A phenylalanine in a loop of the target, a DUF2577 domain-containing protein from Paenibacillus, presents its aromatic ring to a 90-residue minibinder. Acidic side chains lie nearby, and the site continues along a helix bearing both aliphatic residues and arginines.

Target sequence: MQLIEGGGVSKLRDVIRQLGYNKDVDIEVGTVTAPLPDINVQLDDVNFVLEAEDCAVCEHLRAHEREVSINGKDTTITFKDALKVGDRVAVVMFSAGQRYLILDRI

Starting binder: SEEEKYERLREILKGMSVRKRLLAYRIADVLEKFARENGLELEIEADVDDDGRPIVVFRLLDDGKVVYVIEVDIDPDNDDIDISDYVVNQ

The two are predicted to dock like this:
């Protein structure tokens, strides 16, 4: 009863309304809970799992190839998927909250 | 249970953008904490507002009686964030 009469609802309403405001860009932290290609990332500050369709993954964290010169010879180095279950990652929210980028391990 | 509420929320929000899904989860987290701190129960349901638009409804209950309601628009054709709330008079 005091909650409803004492202005507690007004403070709750303010918090909820703030959650509705869009940010242009934000950085959050999460934990990998399923590996590539069907990556899942549990966010720290909300009980929510980002799924593969929600995320872009930076190239350096995905399997890729690079050409290098070793002793004057062109050589291809193959990099494997870097992300493992339990890895801590920085995640960038962008496109008005419509997309997420897994930036790097932390 | 809290787990059951979040699984229900996931089902209600199926097909929504990550923006709307995450917003609803943040609201649920805030309300769950608020409810625990104030001896209230939280109820989450799919519903339709007075204009026939699909919504997810968060209700706070005091001893089984609804005292506060938050409604979030989940129309897939609406890109805006629409949140409304009201106190239920006793």
């Amino acid at each position: 009863m005091q909650l409803i009469e004492g202005g507690g609802v007004s403070k709750l309403r303010d918090v909820i309304r703030q959650l509705g405001y869009n940010k242009d860009v934000d950085i959050e932290v999460g934990t990998v809970t399923a590996p590539l290609p069907d990556i899942n990332v549990q966010l720290d500050d909300v009980n929510f799992v980002l799924e593969a369709e929600d995320c872009a993954v930076c190239e350096h964290l995905r399997a890729h190839e690079r050409e290098v010169s070793i002793n004057g010879k062109d050589t291809t180095i193959t990099f494997k998927d870097a992300l493992k279950v339990g890895d801590r990652v920085a995640v960038v929210m962008f496109s008005a909250g419509q997309r997420y980028l897994i930036l790097d391990r932390i | 249970s809290e787990e059951e509420k979040y699984e229900r929320l996931r089902e209600i929000l199926k097909g929504m953008s990550v923006r709307k899904r995450l917003l609803a989860y943040r609201i649920a987290d805030v309300l769950e904490k608020f409810a625990r701190e104030n001896g209230l129960e939280l109820e989450i349901e799919a519903d339709v507002d007075d204009d026939g638009r699909p919504i997810v409804v968060f209700r706070l209950l005091d001893d089984g009686k609804v005292v506060y309601v938050i409604e979030v628009d989940i129309d897939p054709d609406n890109d805006d964030i629409d949140i409304s709330d009201y106190v239920v008079n006793q």

That phenylalanine is target F48. The binder's second helix lies against it and runs on toward target L19, I16 and L12, while the binder's third and fourth strands also meet the target helix. Every structure and outcome here comes from computation, and no affinity has been measured. Each variant is compared with its parent, the best design so far. Changes are always in the binder, and target residues are marked as such.

## Variant 1: the fourth strand

With I81L, I83W and S84L, computed binding holds steady. The larger W83 still touches target I16 and spreads over R17 and G20, but the backbone hydrogen bond from I83 to target R17 disappears. L81 gives up its contact with target G20, and L84 finds no lasting partner. Gains and losses may simply cancel, and the starting design remains the parent.

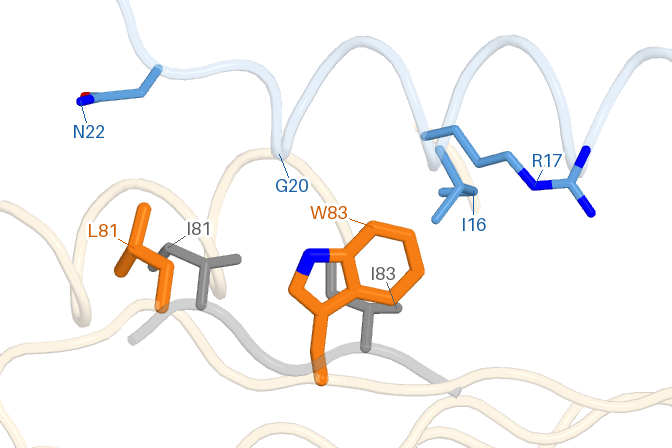
I83W and I81L near target I16, R17 and G20, with old side chains gray, new ones orange and target residues blue. Each close-up shows one of several predicted models, with close polar atoms joined by dashes; only those that persist from model to model count as bonds in the text.

## Variant 2: an arginine and a tyrosine

R21Q and Y68F send computed binding sharply down, and the complex can no longer be placed reliably. In the parent, R21 of the second helix rests on target F48 and forms a salt bridge with target D54, which neutral glutamine cannot do. Y68, in the third strand, covers target V9 and L12 and loses only its hydroxyl. The charge is the likelier loss, though neither change is tested alone.

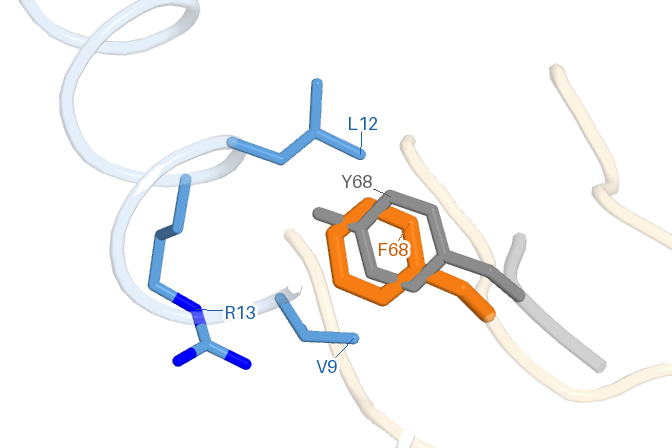
Y68F beside target V9, L12 and R13.

## Variant 3: three leucines

Computed binding falls steeply with L22S, L23K and L60R, leaving no trustworthy model of the complex. L22 normally sits among target L43, V46, F48 and Y100, L23 meets target L19, and L60 grazes target L12. Putting polar or charged groups against these nonpolar surfaces probably costs their hydration without supplying partners in return.

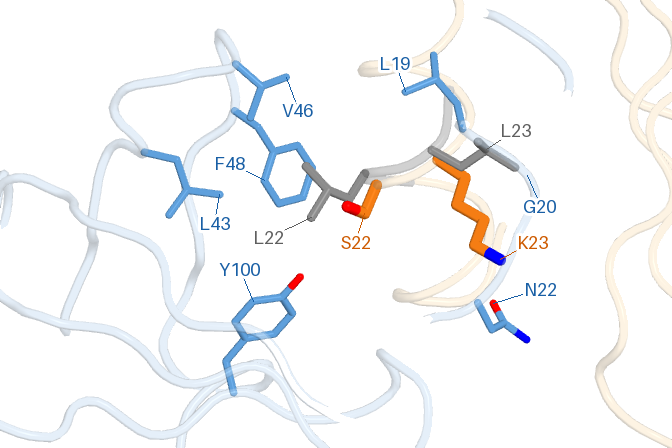
L22S and L23K overlaid on the parent's pose, near target L19, L43, V46, F48 and Y100.

## Variant 4: early in the second helix

Combining V18I with I27P brings a large drop in computed binding. No dependable pose emerges, so the parent's contacts are our guide: V18 nestles among target F48, D54, Q98 and Y100, and I27 touches target I16. Isoleucine may crowd the first site, but proline, lacking a backbone NH, could well disrupt the helix by itself.

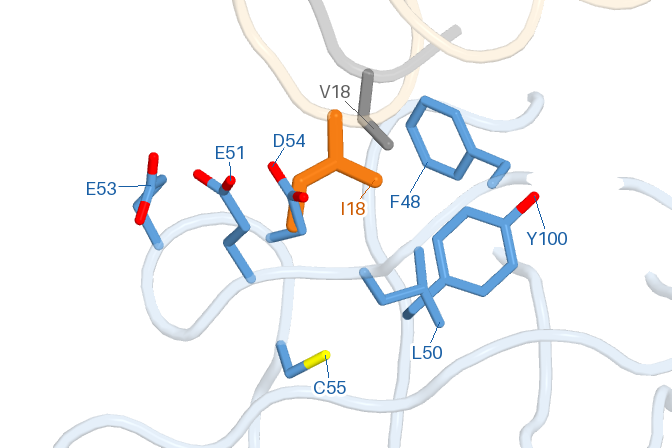
V18I overlaid on the parent's pose, among target F48, D54 and Y100.

## Variant 5: along the target helix

F34M, V67L and D85K take computed binding down. D85, in the fourth strand, pairs with target R13 and R17, whereas K85 holds no contact, as expected of a positive charge facing arginines. M34 keeps target L3 and L12 and adds M1 and V15, but neighbouring V30 and L31 lose their target contacts, and L67 only skims target I4. The charge reversal is a plausible cause.

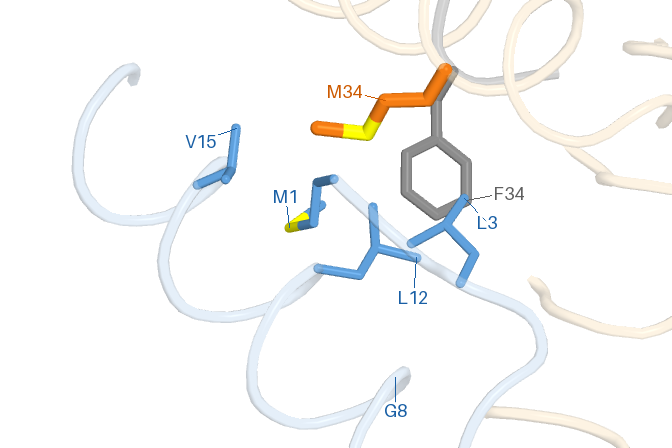
F34M with target M1, L3, L12 and V15.

## Variant 6: the face of the second helix

Under L22F, R26L and F34M, computed binding goes far down, and the binder's placement becomes uncertain. The parent's R26 does double duty, lying against target L19 and V46 while its charged tip pairs with target E28. Leucine can imitate only the nonpolar part. Phenylalanine at 22 may also be too bulky for the space beside target F48.

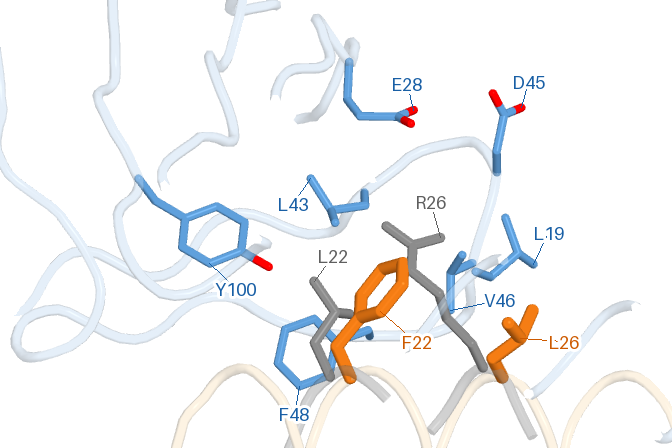
L22F and R26L near target L19, E28, V46 and F48.

## Variant 7: an aspartate and a glycine

R19D with V67G leaves computed binding about where it was. D19 stays against target G97, adds a backbone hydrogen bond to it and reaches target M93, while G67 barely meets target I4. Tolerance of a charge reversal suggests that position 19 works largely through its backbone. The parent is kept.

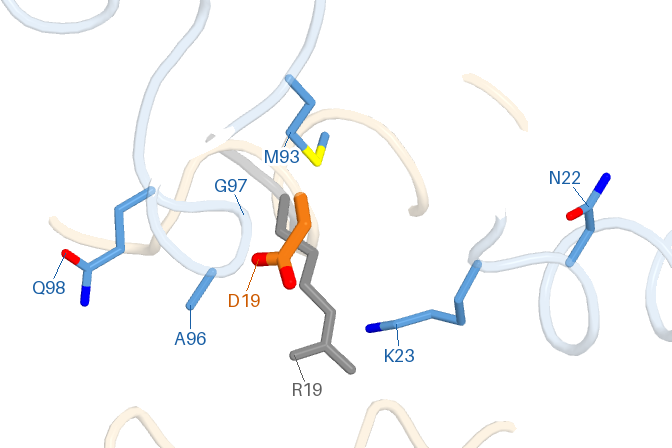
R19D beside target M93 and G97.

## Variant 8: moving an aromatic ring

Y25L, R26F and V87M lower computed binding greatly, with no reliable arrangement of the chains. Y25 loses the ring that lies against target N47 and F48, and V87, facing target V9, becomes longer and more flexible. As in variant 6, position 26 can no longer form a salt bridge with target E28, a shared loss that may matter.

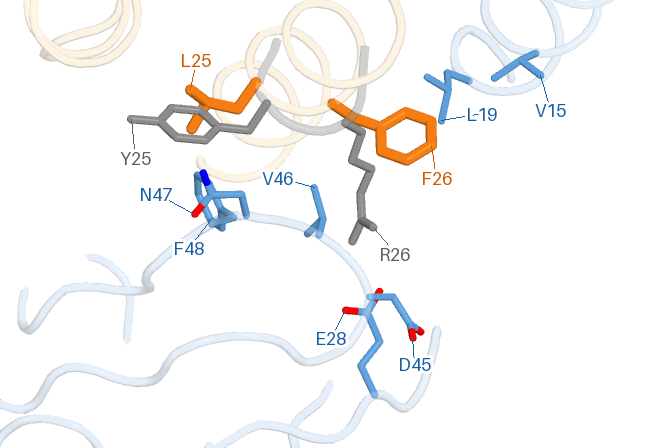
R26F and Y25L near target E28, V46, N47 and F48.

## Variant 9: three conservative swaps

Computed binding goes up with R10K, L22V and D51E. K10, in the first helix, forms a salt bridge with target E51, where R10 had no steady partner. The binder's own E51 makes no lasting contact. V22 keeps only target F48 from the leucine's set of neighbours, yet V18 gains a backbone hydrogen bond to target G97 and a contact with target R99. A smaller residue may let the helix settle better, though the credit cannot be divided. All three changes pass into the new parent.

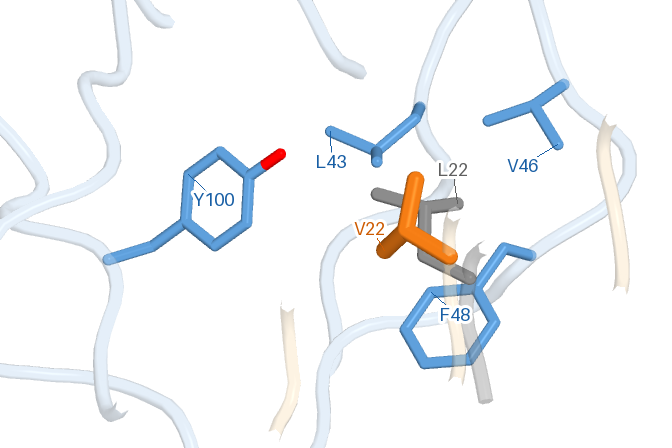
L22V among target L43, V46, F48 and Y100.

## Variant 10: both helices

Y6M, R21Y and L23E drive computed binding well down, and the predicted pose loses its certainty. Y6 only brushes target N47 in the parent, so suspicion falls on the other two. Tyrosine at 21 cannot replace the salt bridge to target D54, and glutamate at 23 would put a charge against target L19.

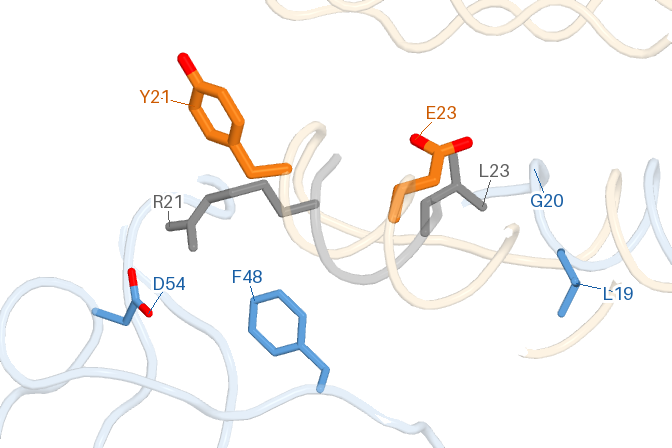
R21Y and L23E overlaid on the parent's pose, near target L19, F48 and D54.

## Variant 11: the chain ends

E2D and Q90L make no real difference to computed binding. E2 has only a glancing contact with target N47, which D2 lacks, and position 90 has no steady partner before or after. Both ends seem peripheral, and neither change is kept.

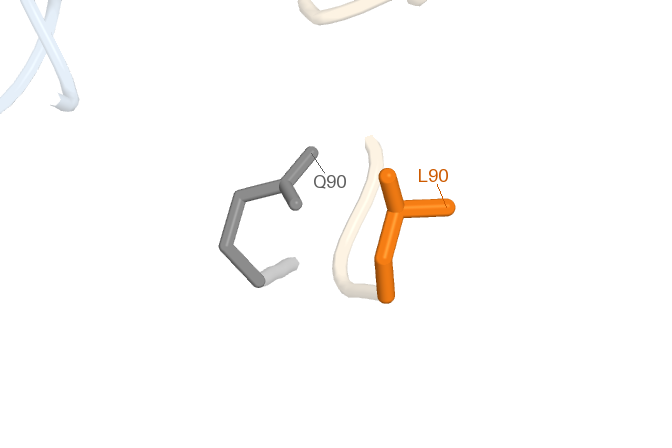
Q90L with the old binder overlaid on the new pose, and no target residue close enough to draw.

## Variant 12: two phenylalanines

After Y25F and L60F, computed binding is essentially unchanged. F25 lets go of target N47 but stays on target F48, suggesting that the hydroxyl is dispensable. F60, in the second strand, reaches target L12 no better than leucine does. Small contacts shift in both directions elsewhere, and the parent stays.

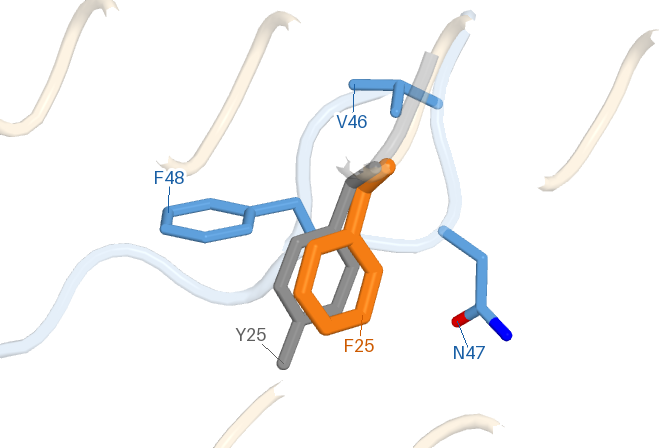
Y25F beside target V46, N47 and F48.

## Variant 13: three hydrophobic replacements

A steep decline in computed binding follows V18F, R26I and I70L, and no convincing complex is predicted. V18 is closely surrounded, with its backbone bonded to target G97, so a ring may not fit. I26 again forfeits the pairing with target E28, and L70 reshapes a contact with target I16. Added hydrophobicity apparently cannot stand in for shape and charge.

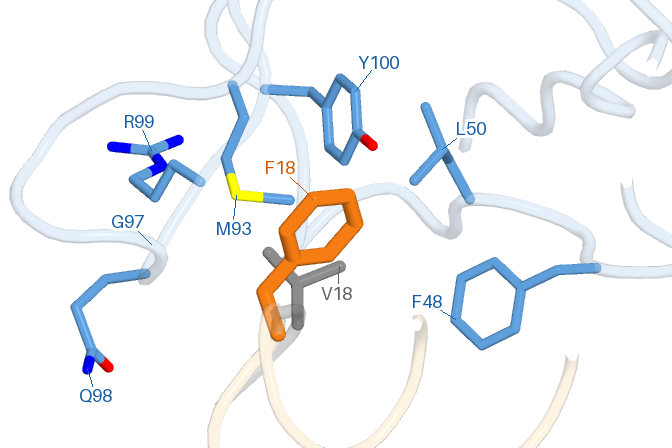
V18F overlaid on the parent's pose, among target F48, G97, Q98, R99 and Y100.

## Variant 14: one larger, one smaller

Y25W plus V87A moves computed binding down. W25 retains target N47 and F48, adds V46 and hydrogen-bonds to the N47 backbone, while A87 loses valine's light touch on target I4 and V9. The richer contacts at 25 do not explain the decline. Trimming 87 might, or the tryptophan may carry a hidden cost.

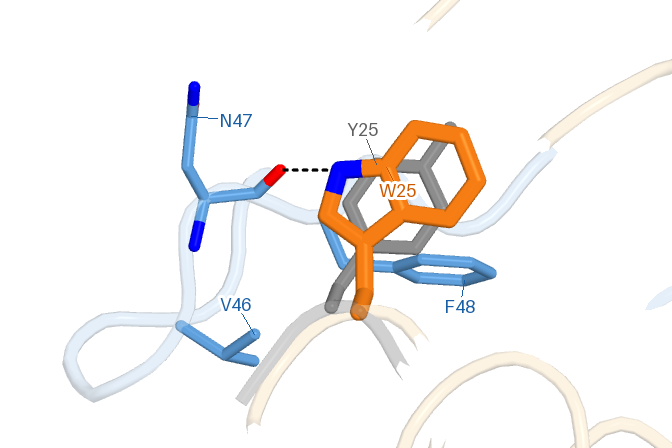
Y25W against target V46, N47 and F48.

## Variant 15: a histidine and a leucine

With L23H and Y68L, computed binding drops heavily and the pose becomes unreliable. Histidine is another polar replacement for the leucine facing target L19. L68 removes a broad ring that, in this parent, spans target V9, L12 and R13. Either change could weaken the hold on the target helix.

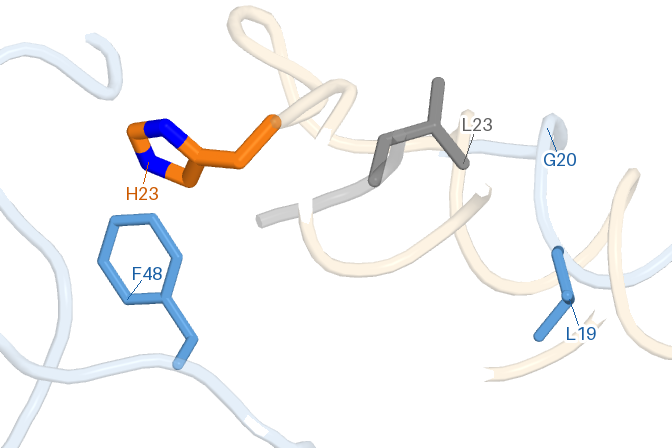
L23H overlaid on the parent's pose, near target L19, G20 and F48.

## Variant 16: around the start of the second helix

Y6Q, S17H and V22Y push computed binding far down. Q6, like Y6, only skims target N47, and H17 firms up a faint contact with target Q98. Y22 extends beyond target F48 to L43 and V46 and hydrogen-bonds to E28. However, K10 loses its salt bridge to target E51, and V18 loses its links to target G97 and R99. These gains of variant 9 may be undone by bulk at 22 shifting the helix.

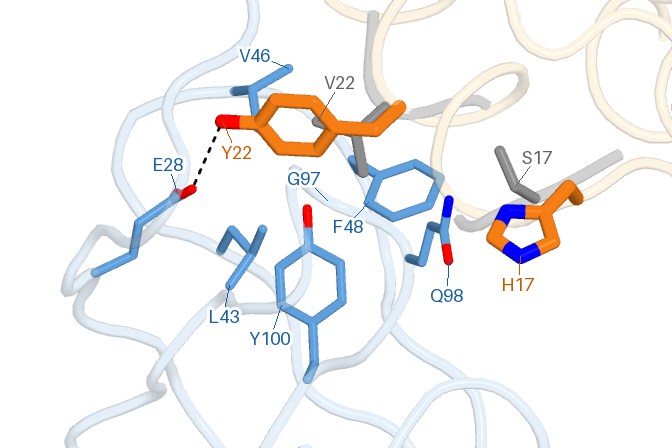
V22Y and S17H near target E28, L43, V46, F48 and Q98.

## Variant 17: positions 25 and 87

Pairing Y25F with V87I raises computed binding. F25 again keeps target F48 and releases N47. I87 settles against target I4, V9 and R13, where valine made only slight contact. Since Y25F also appears in the neutral variant 12, the isoleucine's extra reach is the likelier source, although it is never tested alone. Both changes are carried forward.

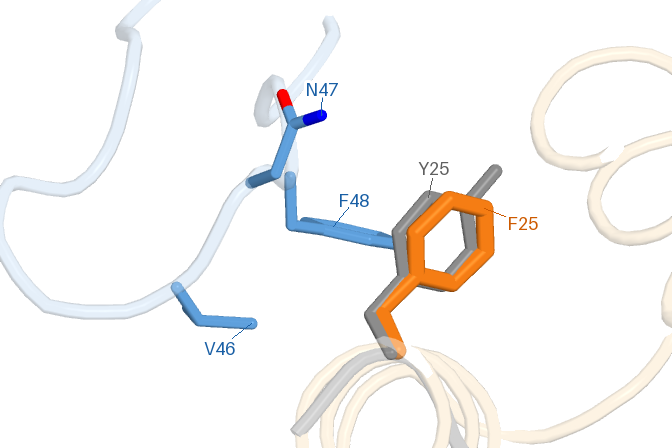
Y25F next to target V46, N47 and F48.

## Variant 18: the middle of the second helix

L31A and E32I also take computed binding up. A31 gives up leucine's contact with target L12, and position 32 has no steady target contact in either form. F34 gains target V9 while V30 loses target I16. These contacts do not account for the improvement, which may be indirect. This variant becomes the parent.

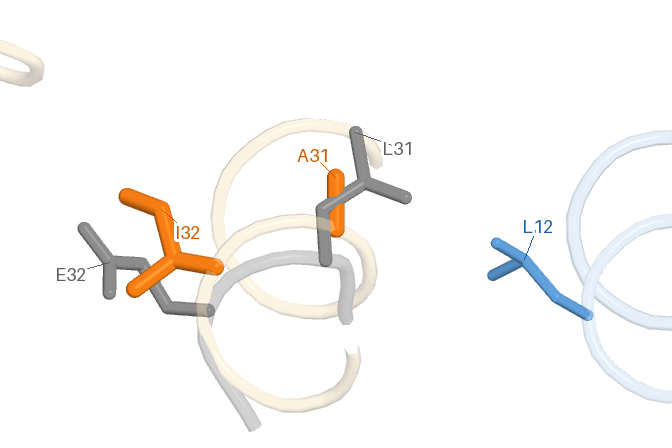
L31A and E32I with target L12.

## Variant 19: two positive charges

Computed binding goes down with V22R and D29K. R22 stays on target F48 and forms a salt bridge with target E28. K29 hydrogen-bonds to the backbone of target D45, replacing aspartate's contact with target V46 and its bond to the N47 backbone. As in variant 16, K10 loses target E51 and V18 loses target G97 and R99, again suggesting that a large residue at 22 displaces its neighbours.

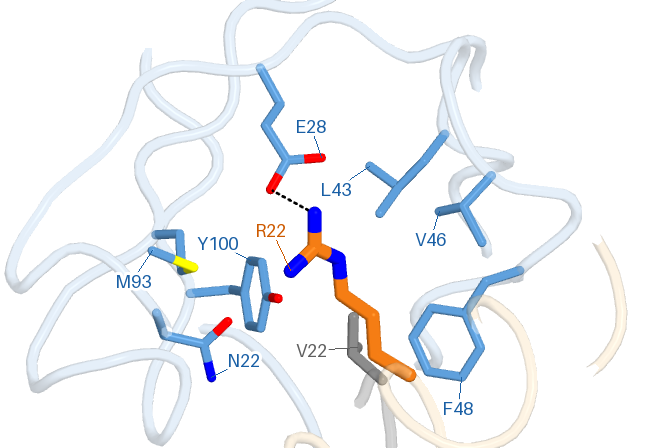
V22R near target E28, L43, V46 and F48.

## What the target wants

The best design is variant 18, carrying R10K, L22V, Y25F, L31A, E32I, D51E and V87I. Its computed binding is far above that of the starting design, and its interface is predicted with confidence.

Final binder: SEEEKYERLKEILKGMSVRKRVLAFRIADVAIKFARENGLELEIEADVDDEGRPIVVFRLLDDGKVVYVIEVDIDPDNDDIDISDYIVNQ

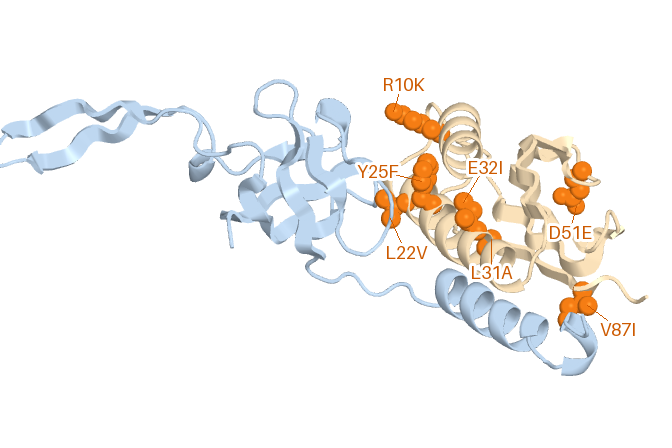
The final complex, with the target pale blue, the binder pale orange and side chains that differ from the start as orange spheres.

The predictions favor a close-fitting collar around target F48: compact valines at binder positions 18 and 22, the long side chain of R21, and phenylalanine at 25. The backbone at 18 and 19 hydrogen-bonds to target G97. Around this core, they favor matched charges, with R21 facing target D54, R26 facing E28, K10 facing E51, and D85 facing R13 and R17.

Along the target helix, the favored surface is largely nonpolar: L23 on target L19, I27 and I70 on target I16, F34 and Y68 over target V9 and L12, and I87 on target V9. The chain ends and the side chain at 19 appear more forgiving.

The predictions disfavor bulk at 18 or 22, polar residues at 23, proline within the second helix, and loss of the charges at 21, 26 or 85. Because changes always come in groups, these preferences are inferences, best supported where they recur. A side chain that adds contacts is worth judging by what its neighbours lose.